Fitting a nanobody to carbon monoxide dehydrogenase subunit G

The surface this nanobody covered was mostly beta strand, with part of a helix alongside, and it offered exposed backbone among acidic and polar side chains. It belonged to carbon monoxide dehydrogenase subunit G from a Trueperaceae bacterium. All structures here were predicted, and every verdict on binding was computed from them, not measured.

The target sequence was: MKLNYDGQEQINADYDAVWAFINNPEKVAKCLPDVEKLEITGDKSFTAHVKVGVGPVRGRFKFDVGLEPDAENNKMNVNLRGGGLGTAIDLTAGANIAQQQEQTQLDWQGEAVVRGPAATVGARVLDRKARELITHVFAEVKRNIDEEQA

The starting nanobody, of 123 residues, was: QVQLVESGGGLVQAGGSLRLSCTASGRTSDLRNVAWFRQAPGKERDRVSAIFLSSGSTWYHDSVKGRFTISRDNAKNTVYLQMNSLKPEDTAVYYCAARDRGGSVDASSYDYWGQGTQVTVSS

Co-folded model of the target and the binder:
């Protein structure tokens, strides 16, 4: 099952603060919901073990995440691969980052491929869950950046 | 509450052009994204194009790239869809839709809808 998402976020910090935050895998990983275990696996990569549910499919999931900055084009690309309980998930995402006065704007998009039991719950259920996760991640990013500037 | 009103639909010969307009009113300051959807008979609503209101970044479905252009006039609170080189397969009801957050590209992620305007492309 292929799912597509896009959106726009306004972060109350300058470009350099946002860029530094999203390039730090440990800081980014802590913005994920319900992380049980986090392993930094490289300069721009980590593995996250999370407990998550989508309808009747609940349990532990393992994701390998890679951050692929393209500083020359003011872009951050993200790859996520993993799964759990017979479900496989592949995500590719990207964000264009631009300074707008005192704030930073992210225009993001992503494509997810879901295979196995979680795909059978249907796109509407997956979209509701994806919106919850996306909302949580960006709320945590904004909150942590605000705290660093205090 | 946001209200969206479309205009500009009609009948046109293949190869012709139309410009659709979508004017937003009400509490529009929180809107993040405006999109054009279309629905042909017997099919679901598909997102044709979208514009992110603060950056002006645009998105196009592959079937319309190079032929359709989405734009915004901030002073008039209006979004346009310029449709060039129209084909019979572009025949559909076109809807303006808006949302105040990110989400799927599907119609279900959009909260505000116009009533739709018919576009008919004859050969």
């Amino acid at each position: 099952m292929k799912l597509n998402y896009d959106g726009q976020e306004q972060i109350n910090a300058d470009y350099d603060a946002v860029w530094a935050f999203i390039n730090n895998p440990e800081k980014v990983a802590k913005c994920l919901p319900d992380v049980e275990k986090l392993e930094i696996t490289g300069d721009k990569s980590f593995t996250a073990h999370v407990k998550v549910g989508v309808g009747p499919v609940r349990g532990r999931f393992k994701f390998d995440v890679g951050l692929e900055p393209d500083a020359e084009n003011n872009k951050m690309n993200v790859n996520l691969r993993g799964g759990g309980l017979g479900t496989a998930i592949d995500l590719t995402a990207g964000a264009n980052i631009a300074q707008q006065q005192e704030q930073t704007q992210l225009d993001w998009q992503g494509e997810a491929v879901v295979r196995g039991p979680a795909a059978t719950v249907g796109a509407r259920v997956l979209d509701r869950k994806a919106r919850e996760l996306i909302t949580h991640v960006f709320a945590e990013v904004k909150r942590n950046i605000d705290e660093e500037q205090a | 509450q946001v209200q969206l009103v479309e205009s500009g639909g009609g009948l046109v010969q293949a190869g012709g052009s139309l410009r659709l307009s979508c004017t937003a009113s009400g509490r529009t300051s929180d809107l993040r994204n405006v999109a054009w959807f279309r629905q042909a008979p017997g099919k679901e609503r598909d997102r044709v194009s979208a514009i992110f209101l603060s950056s002006g970044s645009t998105w196009y479905h592959d079937s319309v790239k190079g032929r359709f252009t989405i734009s915004r006039d901030n002073a008039k609170n209006t979004v346009y869809l310029q449709m060039n080189s129209l084909k019979p397969e572009d025949t559909a009801v076109y809807y303006c839709a808006a949302r105040d957050r990110g989400g799927s590209v599907d119609a279900s992620s959009y909260d505000y809808w116009g009533q739709g305007t018919q576009v008919t492309v004859s050969s």

In the starting model, the binder's CDR3 loop paired backbone to backbone with target Asn4 and Asp6, while CDR2 reached across to target Gln8, Gln105 and Asp107. Binder Arg47, in the framework, and Arg99, in CDR3, formed salt bridges with target Asp6. In each round, a script made substitutions in the best design so far, the baseline.

Round 1. Three substitutions came together: arginine 32 to histidine in CDR1, phenylalanine 52 to histidine in CDR2, and glycine 103 to asparagine in CDR3. The arginine had grazed target Gln8, the phenylalanine had covered target Asp6, Gly7 and Gln8, and the glycine had paired with the backbone of Asp6. The variant was predicted to be strongly affinity-lowering. It could not be placed reliably on the target, and no single substitution could be blamed.

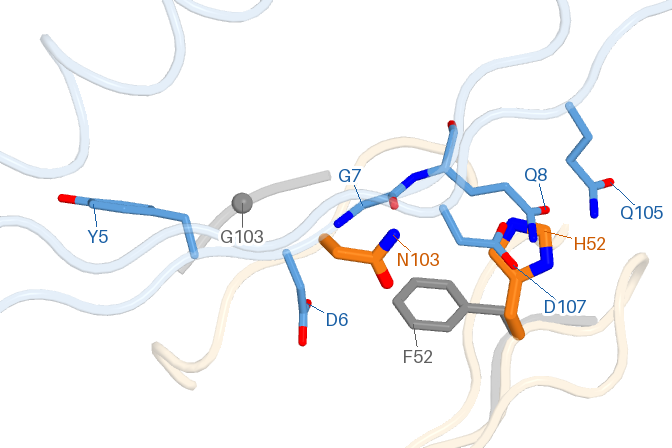
Glycine 103 to asparagine and phenylalanine 52 to histidine are overlaid on the earlier pose, with old side chains gray, new ones orange, and target residues, including Asp6 and Gln8, blue. These views use one predicted model apiece and draw its polar contacts as dashes; some don't hold up in repeat predictions, and the text doesn't count them.

Round 2. Changing arginine 99 to glutamine altered a CDR3 residue that had held target Asp6 by a salt bridge and a hydrogen bond to its backbone. This binder was computed to bind far more weakly than the baseline. No dependable pose emerged, plausibly because a neutral amide could not replace the charge pairing.

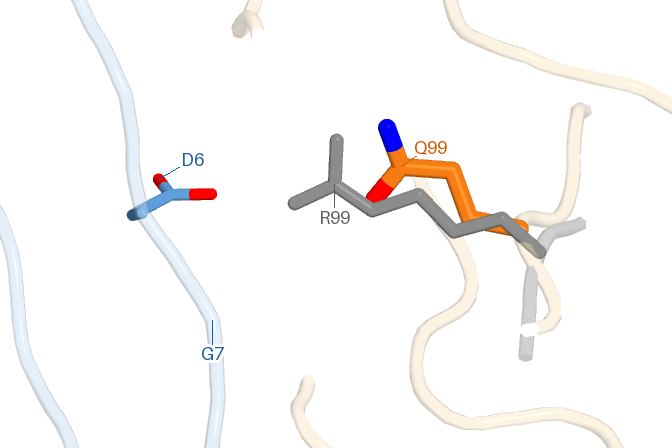
Arginine 99 to glutamine is shown beside target Asp6 and Gly7.

Round 3. In CDR2, serine 55 to threonine added a methyl group to a residue hydrogen-bonded to target Gln8 and Asp107. The expected result was a large loss of binding. The binder's placement became uncertain, perhaps because a branched side chain fitted poorly among those polar partners.

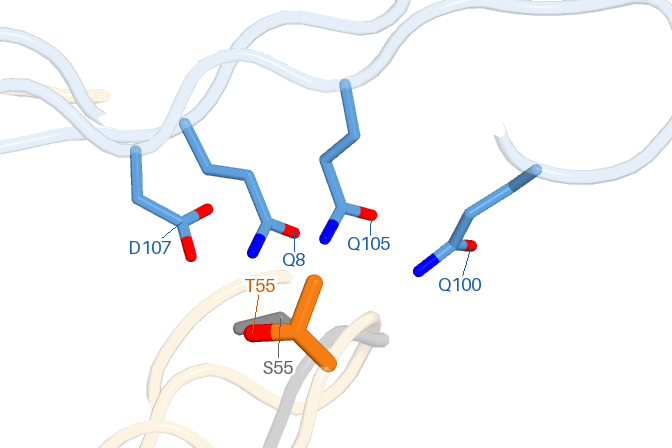
Serine 55 to threonine is overlaid on the earlier pose near target Gln8 and Asp107.

Round 4. Next came phenylalanine 52 to arginine, replacing the ring that lay over target Asp6, Gly7 and Gln8. In the model, this rendered the binder much less sticky toward the target. There were no trustworthy new contacts to inspect, but a flat ring probably suited the backbone around a glycine better than a flexible, charged chain did.

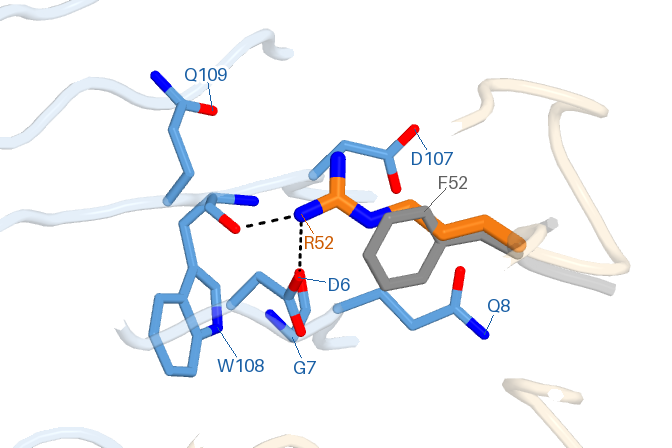
Phenylalanine 52 to arginine appears with target Asp6, Gly7, Gln8 and Asp107.

Round 5. Valine 105 to threonine changed a CDR3 residue that rested on target Asn4 and paired with its backbone. The variant was predicted to bind better, and it became the baseline. Threonine kept those contacts and also leaned on target Tyr5. Having nearly the shape of valine, it may have preserved the strand pairing while its hydroxyl better suited the polar surroundings.

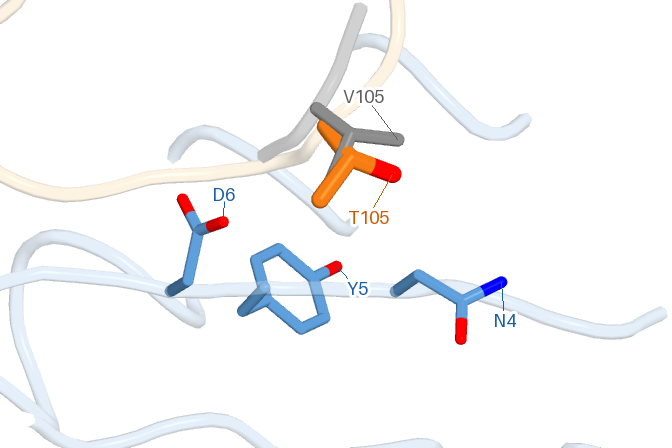
Valine 105 to threonine is shown against target Asn4, Tyr5 and Asp6.

Round 6. Glycine 102 to proline fell where CDR3 had only brushed target Asp6, Gly7, Trp108 and Arg131. The prediction classed it as sharply affinity-lowering. No convincing complex was found. Proline restricts the backbone, and the loop as it then stood may have accommodated that poorly.

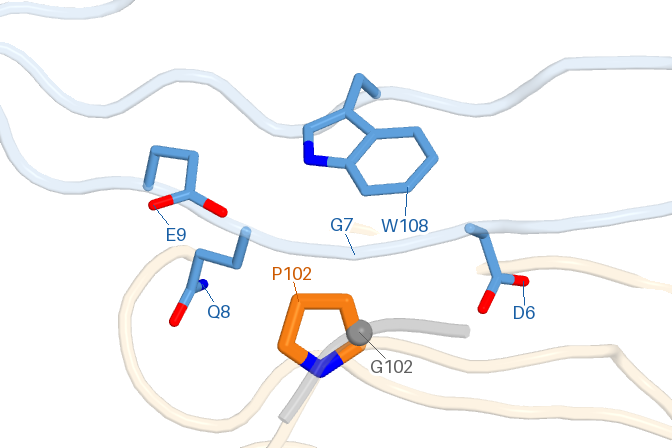
Glycine 102 to proline appears near target Asp6, Gly7 and Trp108.

Round 7. Serine 55 to threonine came up again, now on a baseline where the serine hydrogen-bonded to target Gln8 and rested against target Gln105. This binder was modelled as binding far more weakly than the baseline. Its position was again unresolved, reinforcing the suspicion that the extra methyl group was hard to accommodate.

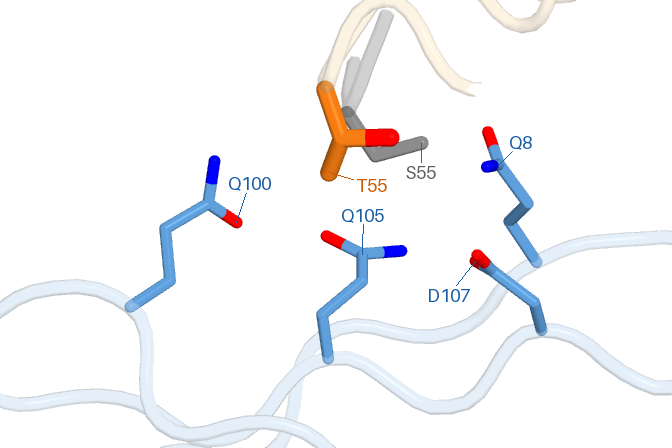
Serine 55 to threonine is laid onto the earlier pose beside target Gln8 and Gln105.

Round 8. Glycine 103 to alanine put a small side chain on the residue paired with the backbone of target Asp6. The computed result was a severe loss of binding. As with the variant carrying asparagine here, no reliable pose was found. The pairing may have required the close approach or unusual backbone angles that glycine allows.

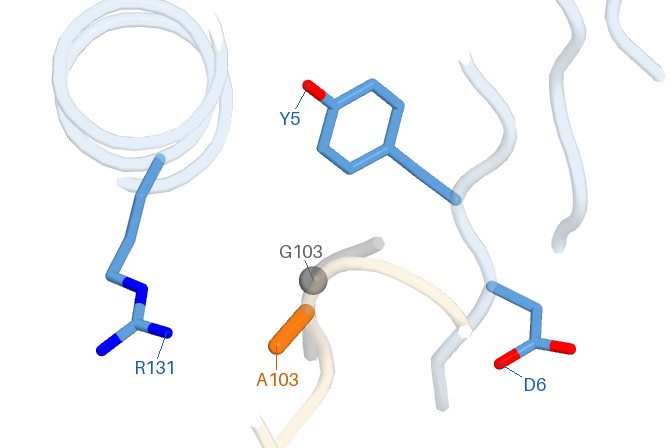
Glycine 103 to alanine is drawn with target Tyr5, Asp6 and Arg131.

Round 9. One position along CDR3, serine 104 to leucine replaced a residue lying against target Tyr5. The substitution left the modelled binder much less sticky. With its placement in doubt, no contacts explained why, though a purely hydrophobic side chain may have been a poor neighbour for target Asp127.

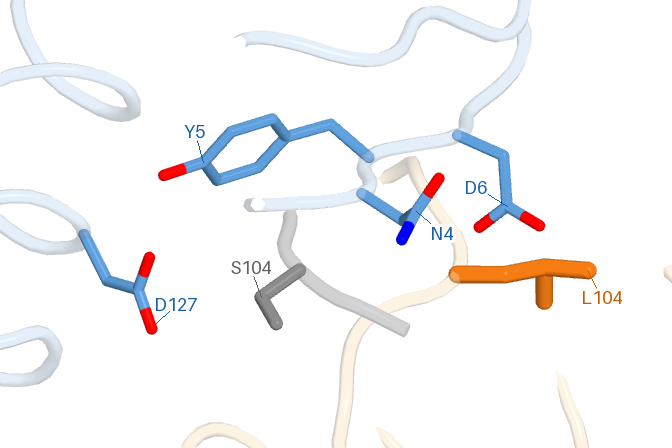
Serine 104 to leucine is overlaid on the earlier pose near target Tyr5 and Asp127.

Round 10. In CDR1, arginine 32 to glutamine exchanged a residue that made only glancing contact with target Gln8. The variant was predicted to bind far better, and it became the baseline, with Thr105 retained. The new glutamine settled against target Gln8 and hydrogen-bonded to its backbone. A shorter, neutral amide apparently engaged the strand in a way the long arginine had not.

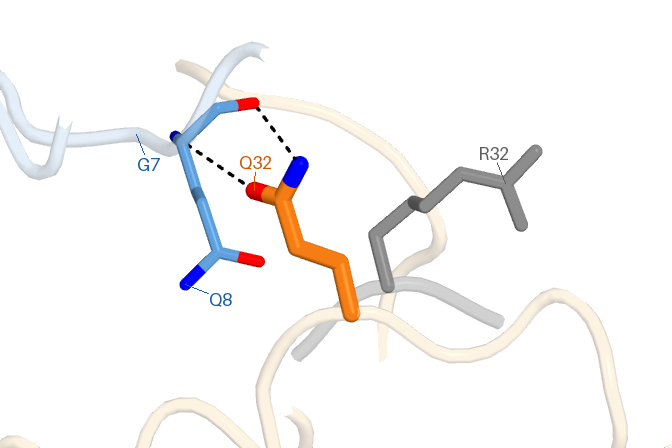
Arginine 32 to glutamine is shown beside target Gly7 and Gln8.

Round 11. Arginine 99 to lysine conserved the charge of the residue that gripped both the side chain and the backbone of target Asp6. The variant was computed to be strongly affinity-lowering. Lysine kept the salt bridge but lost the bond to the backbone. CDR2 contacts also shifted, with some gained and the hydrogen bonds from binder Ser54 to target Gln100 and binder Ser55 to target Gln8 lost. Taken with the glutamine result, this suggested that both arginine's charge and its forked hydrogen-bonding group mattered.

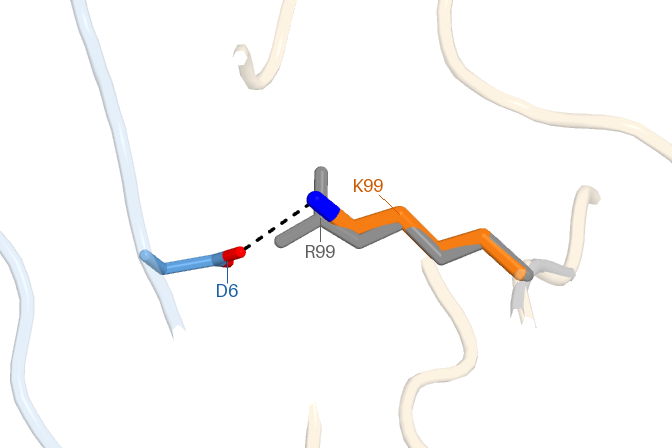
Arginine 99 to lysine is shown at target Asp6, with the old binder laid onto the new pose.

Round 12. This round combined phenylalanine 52 to leucine, serine 54 to leucine and serine 104 to alanine. The ring had covered target Asp6 through Gln8, Ser54 had hydrogen-bonded to target Gln100 and Gln105, and Ser104 had touched target Tyr5 and hydrogen-bonded to target Asp127. This binder was expected to bind far more weakly than the baseline. Both leucines touched target Gln8, Leu52 also met target Asp107, and the alanine stayed against Tyr5 and Asp127. Losing the ring or the serines' hydrogen bonds could have been responsible, but their effects were inseparable.

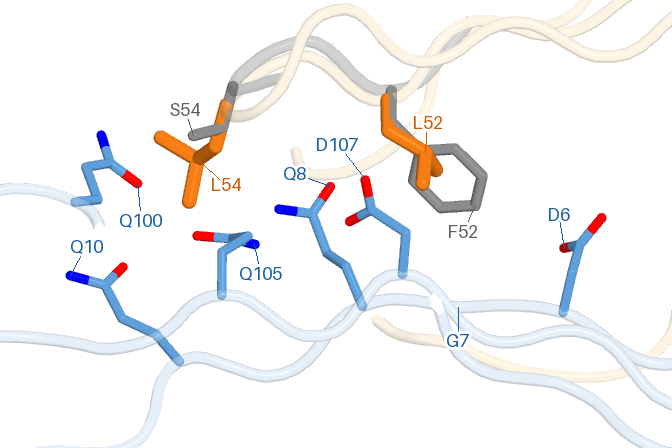
Serine 54 to leucine and phenylalanine 52 to leucine appear with target Gln8, Gln100, Gln105 and Asp107.

Round 13. Glycine 102 to lysine placed a long side chain where the binder had lightly touched target Asp6, Gly7 and Trp108. The predicted result was a large loss of binding. Yet lysine formed a salt bridge with target Glu9 and lay against target Trp108, Ile134 and Thr135. Meanwhile, binder Ser54 and Ser55 lost their hydrogen bonds to target Gln100 and Gln8, respectively. Fitting the lysine may have disturbed the wider interface, although the contacts did not fully explain the drop.

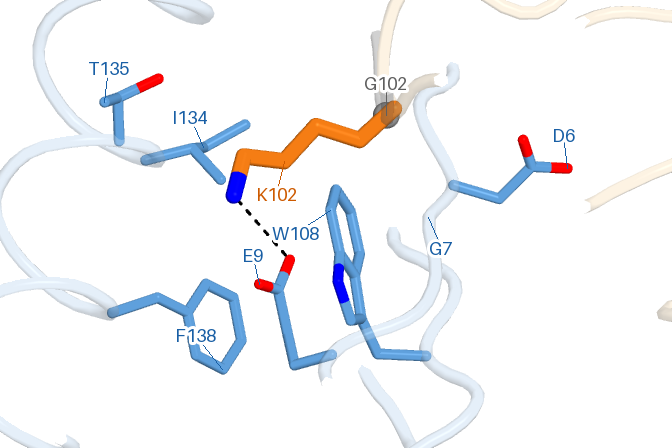
Glycine 102 to lysine is drawn among target Glu9, Trp108, Ile134 and Thr135.

Round 14. Phenylalanine 52 to leucine, serine 104 to leucine and threonine 105 to phenylalanine arrived together. On the target, the old residues had respectively contacted Asp6 through Gln8, Tyr5 and Asp127, and Asn4 through Asp6. In the calculation, the combination made the binder far less sticky. It yielded no credible pose, and although Leu104 had already fared badly alone, the loss could not be apportioned.

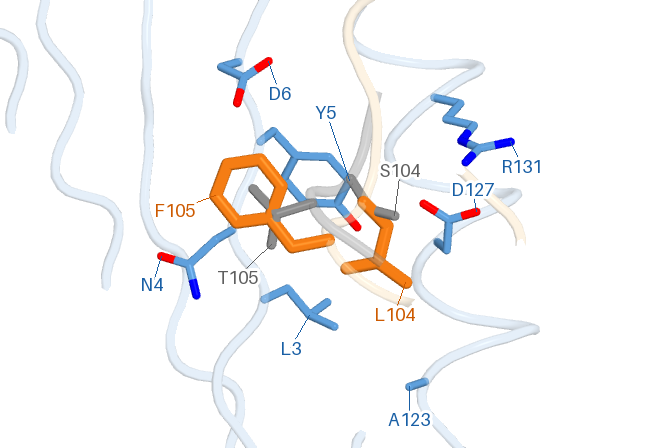
Threonine 105 to phenylalanine and serine 104 to leucine appear near target Asn4, Tyr5 and Asp127.

Round 15. Glutamine 32 to asparagine shortened the side chain that lay against target Gln8 and bonded to its backbone. The variant was predicted to bind about equally well, so the baseline kept glutamine. Asparagine preserved that hydrogen bond and added another to Gln8 from its own backbone, while binder Ser54 gained bonds to target Gln8 and Gln10. Either amide seemed able to serve, and the additional bonds brought no evident advantage.

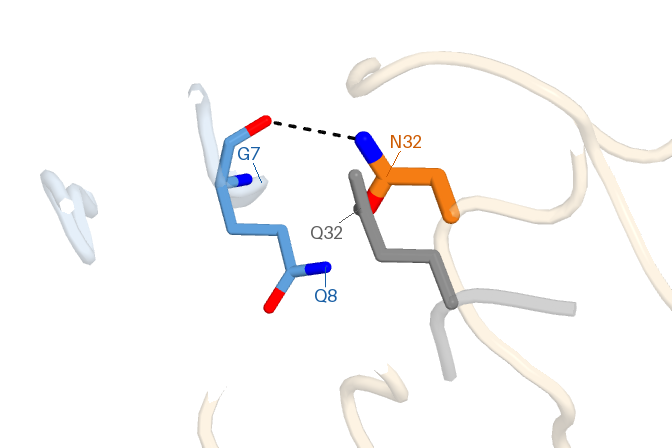
Glutamine 32 to asparagine is shown beside target Gly7 and Gln8.

Round 16. Asparagine 33 to glutamine in CDR1 accompanied glycine 102 to proline and serine 104 to arginine. The asparagine had lacked a consistent partner, the glycine had skimmed target Asp6, Gly7 and Trp108, and the serine had touched target Tyr5 and hydrogen-bonded to target Asp127. The variant was computed to be affinity-enhancing, and all three substitutions entered the baseline. Gln33 hydrogen-bonded to target Asp6, Pro102 rested on target Gly7 and Trp108, and Arg104 lay along target Tyr5 and Asp127. Binder Asp106 no longer sat close to the like charge of Asp127, though binder Ser55 lost its bond to target Gln8. Since proline alone had fared badly on an earlier baseline, its effect apparently depended on the surrounding sequence, and no one substitution could take the credit.

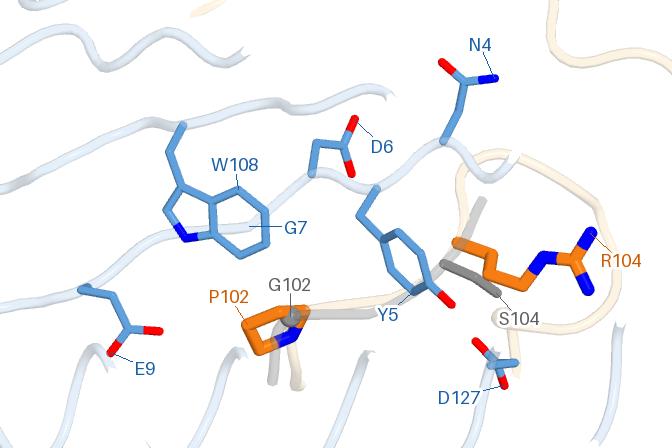
Serine 104 to arginine and glycine 102 to proline appear with target Tyr5, Gly7, Trp108 and Asp127.

Round 17. Threonine 105 to proline altered the residue that paired with the backbone of target Asn4 and lay along Asn4, Tyr5 and Asp6. The modelled result was a steep loss of binding. Proline merely rested on Asn4, and binder Arg104 lost contact with target Asp127. Proline has no backbone amide hydrogen to donate, which probably broke the strand pairing.

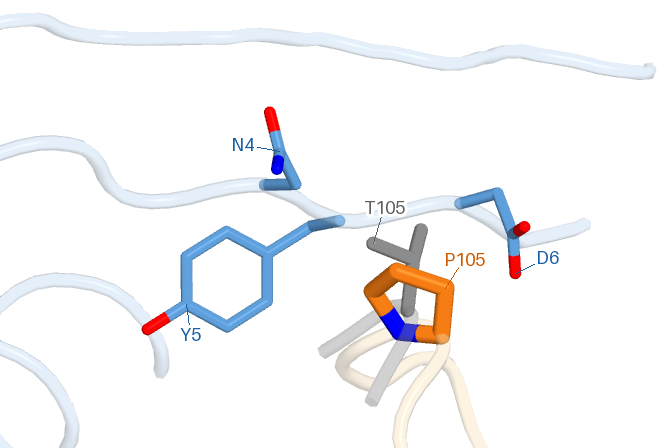
Threonine 105 to proline is shown against target Asn4, Tyr5 and Asp6.

Round 18. Serine 57 to threonine changed a CDR2 residue that touched and hydrogen-bonded to target Asp107. This binder was predicted to bind about as strongly as the baseline, which stayed in place. Threonine made the same contacts, suggesting that the hydroxyl did the work and the methyl group had room.

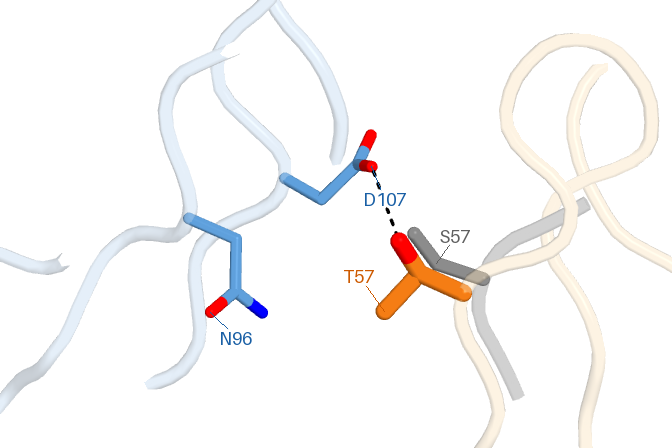
Serine 57 to threonine is drawn with target Asn96 and Asp107.

The best design overall came from round 16 and was predicted to bind far better than the starting nanobody. It carried arginine 32 to glutamine, asparagine 33 to glutamine, glycine 102 to proline, serine 104 to arginine and valine 105 to threonine.

Its sequence was: QVQLVESGGGLVQAGGSLRLSCTASGRTSDLQQVAWFRQAPGKERDRVSAIFLSSGSTWYHDSVKGRFTISRDNAKNTVYLQMNSLKPEDTAVYYCAARDRPGRTDASSYDYWGQGTQVTVSS

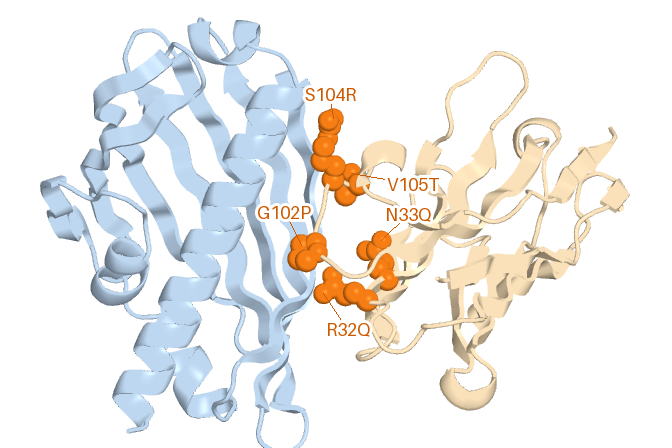
The whole final complex shows the target in pale blue and the binder in pale orange, with side chains that differ from the start as orange spheres.

Taken together, the predictions favored a binder that followed the target strand from Asn4 to Gln8 and satisfied its backbone. That meant glycine at binder position 103 and a residue capable of strand pairing at 105, with threonine the best tried. Target Asp6 was the hub, engaged by binder Gln33, Arg47 and Arg99, the last of which neither lysine nor glutamine could replace.

Around that core, the predictions favored a neutral amide at binder position 32, phenylalanine at 52, and small hydroxyl side chains at 54, 55 and 57, facing target Gln8, Gln105 and Asp107. Binder Gln33, Pro102 and Arg104 were supported only as a set. The choices to avoid in the binder were a side chain at 103, proline at 105, leucine at 104, lysine at 102, loss of the phenyl ring at 52, and threonine at 55, even though position 57 tolerated that same substitution.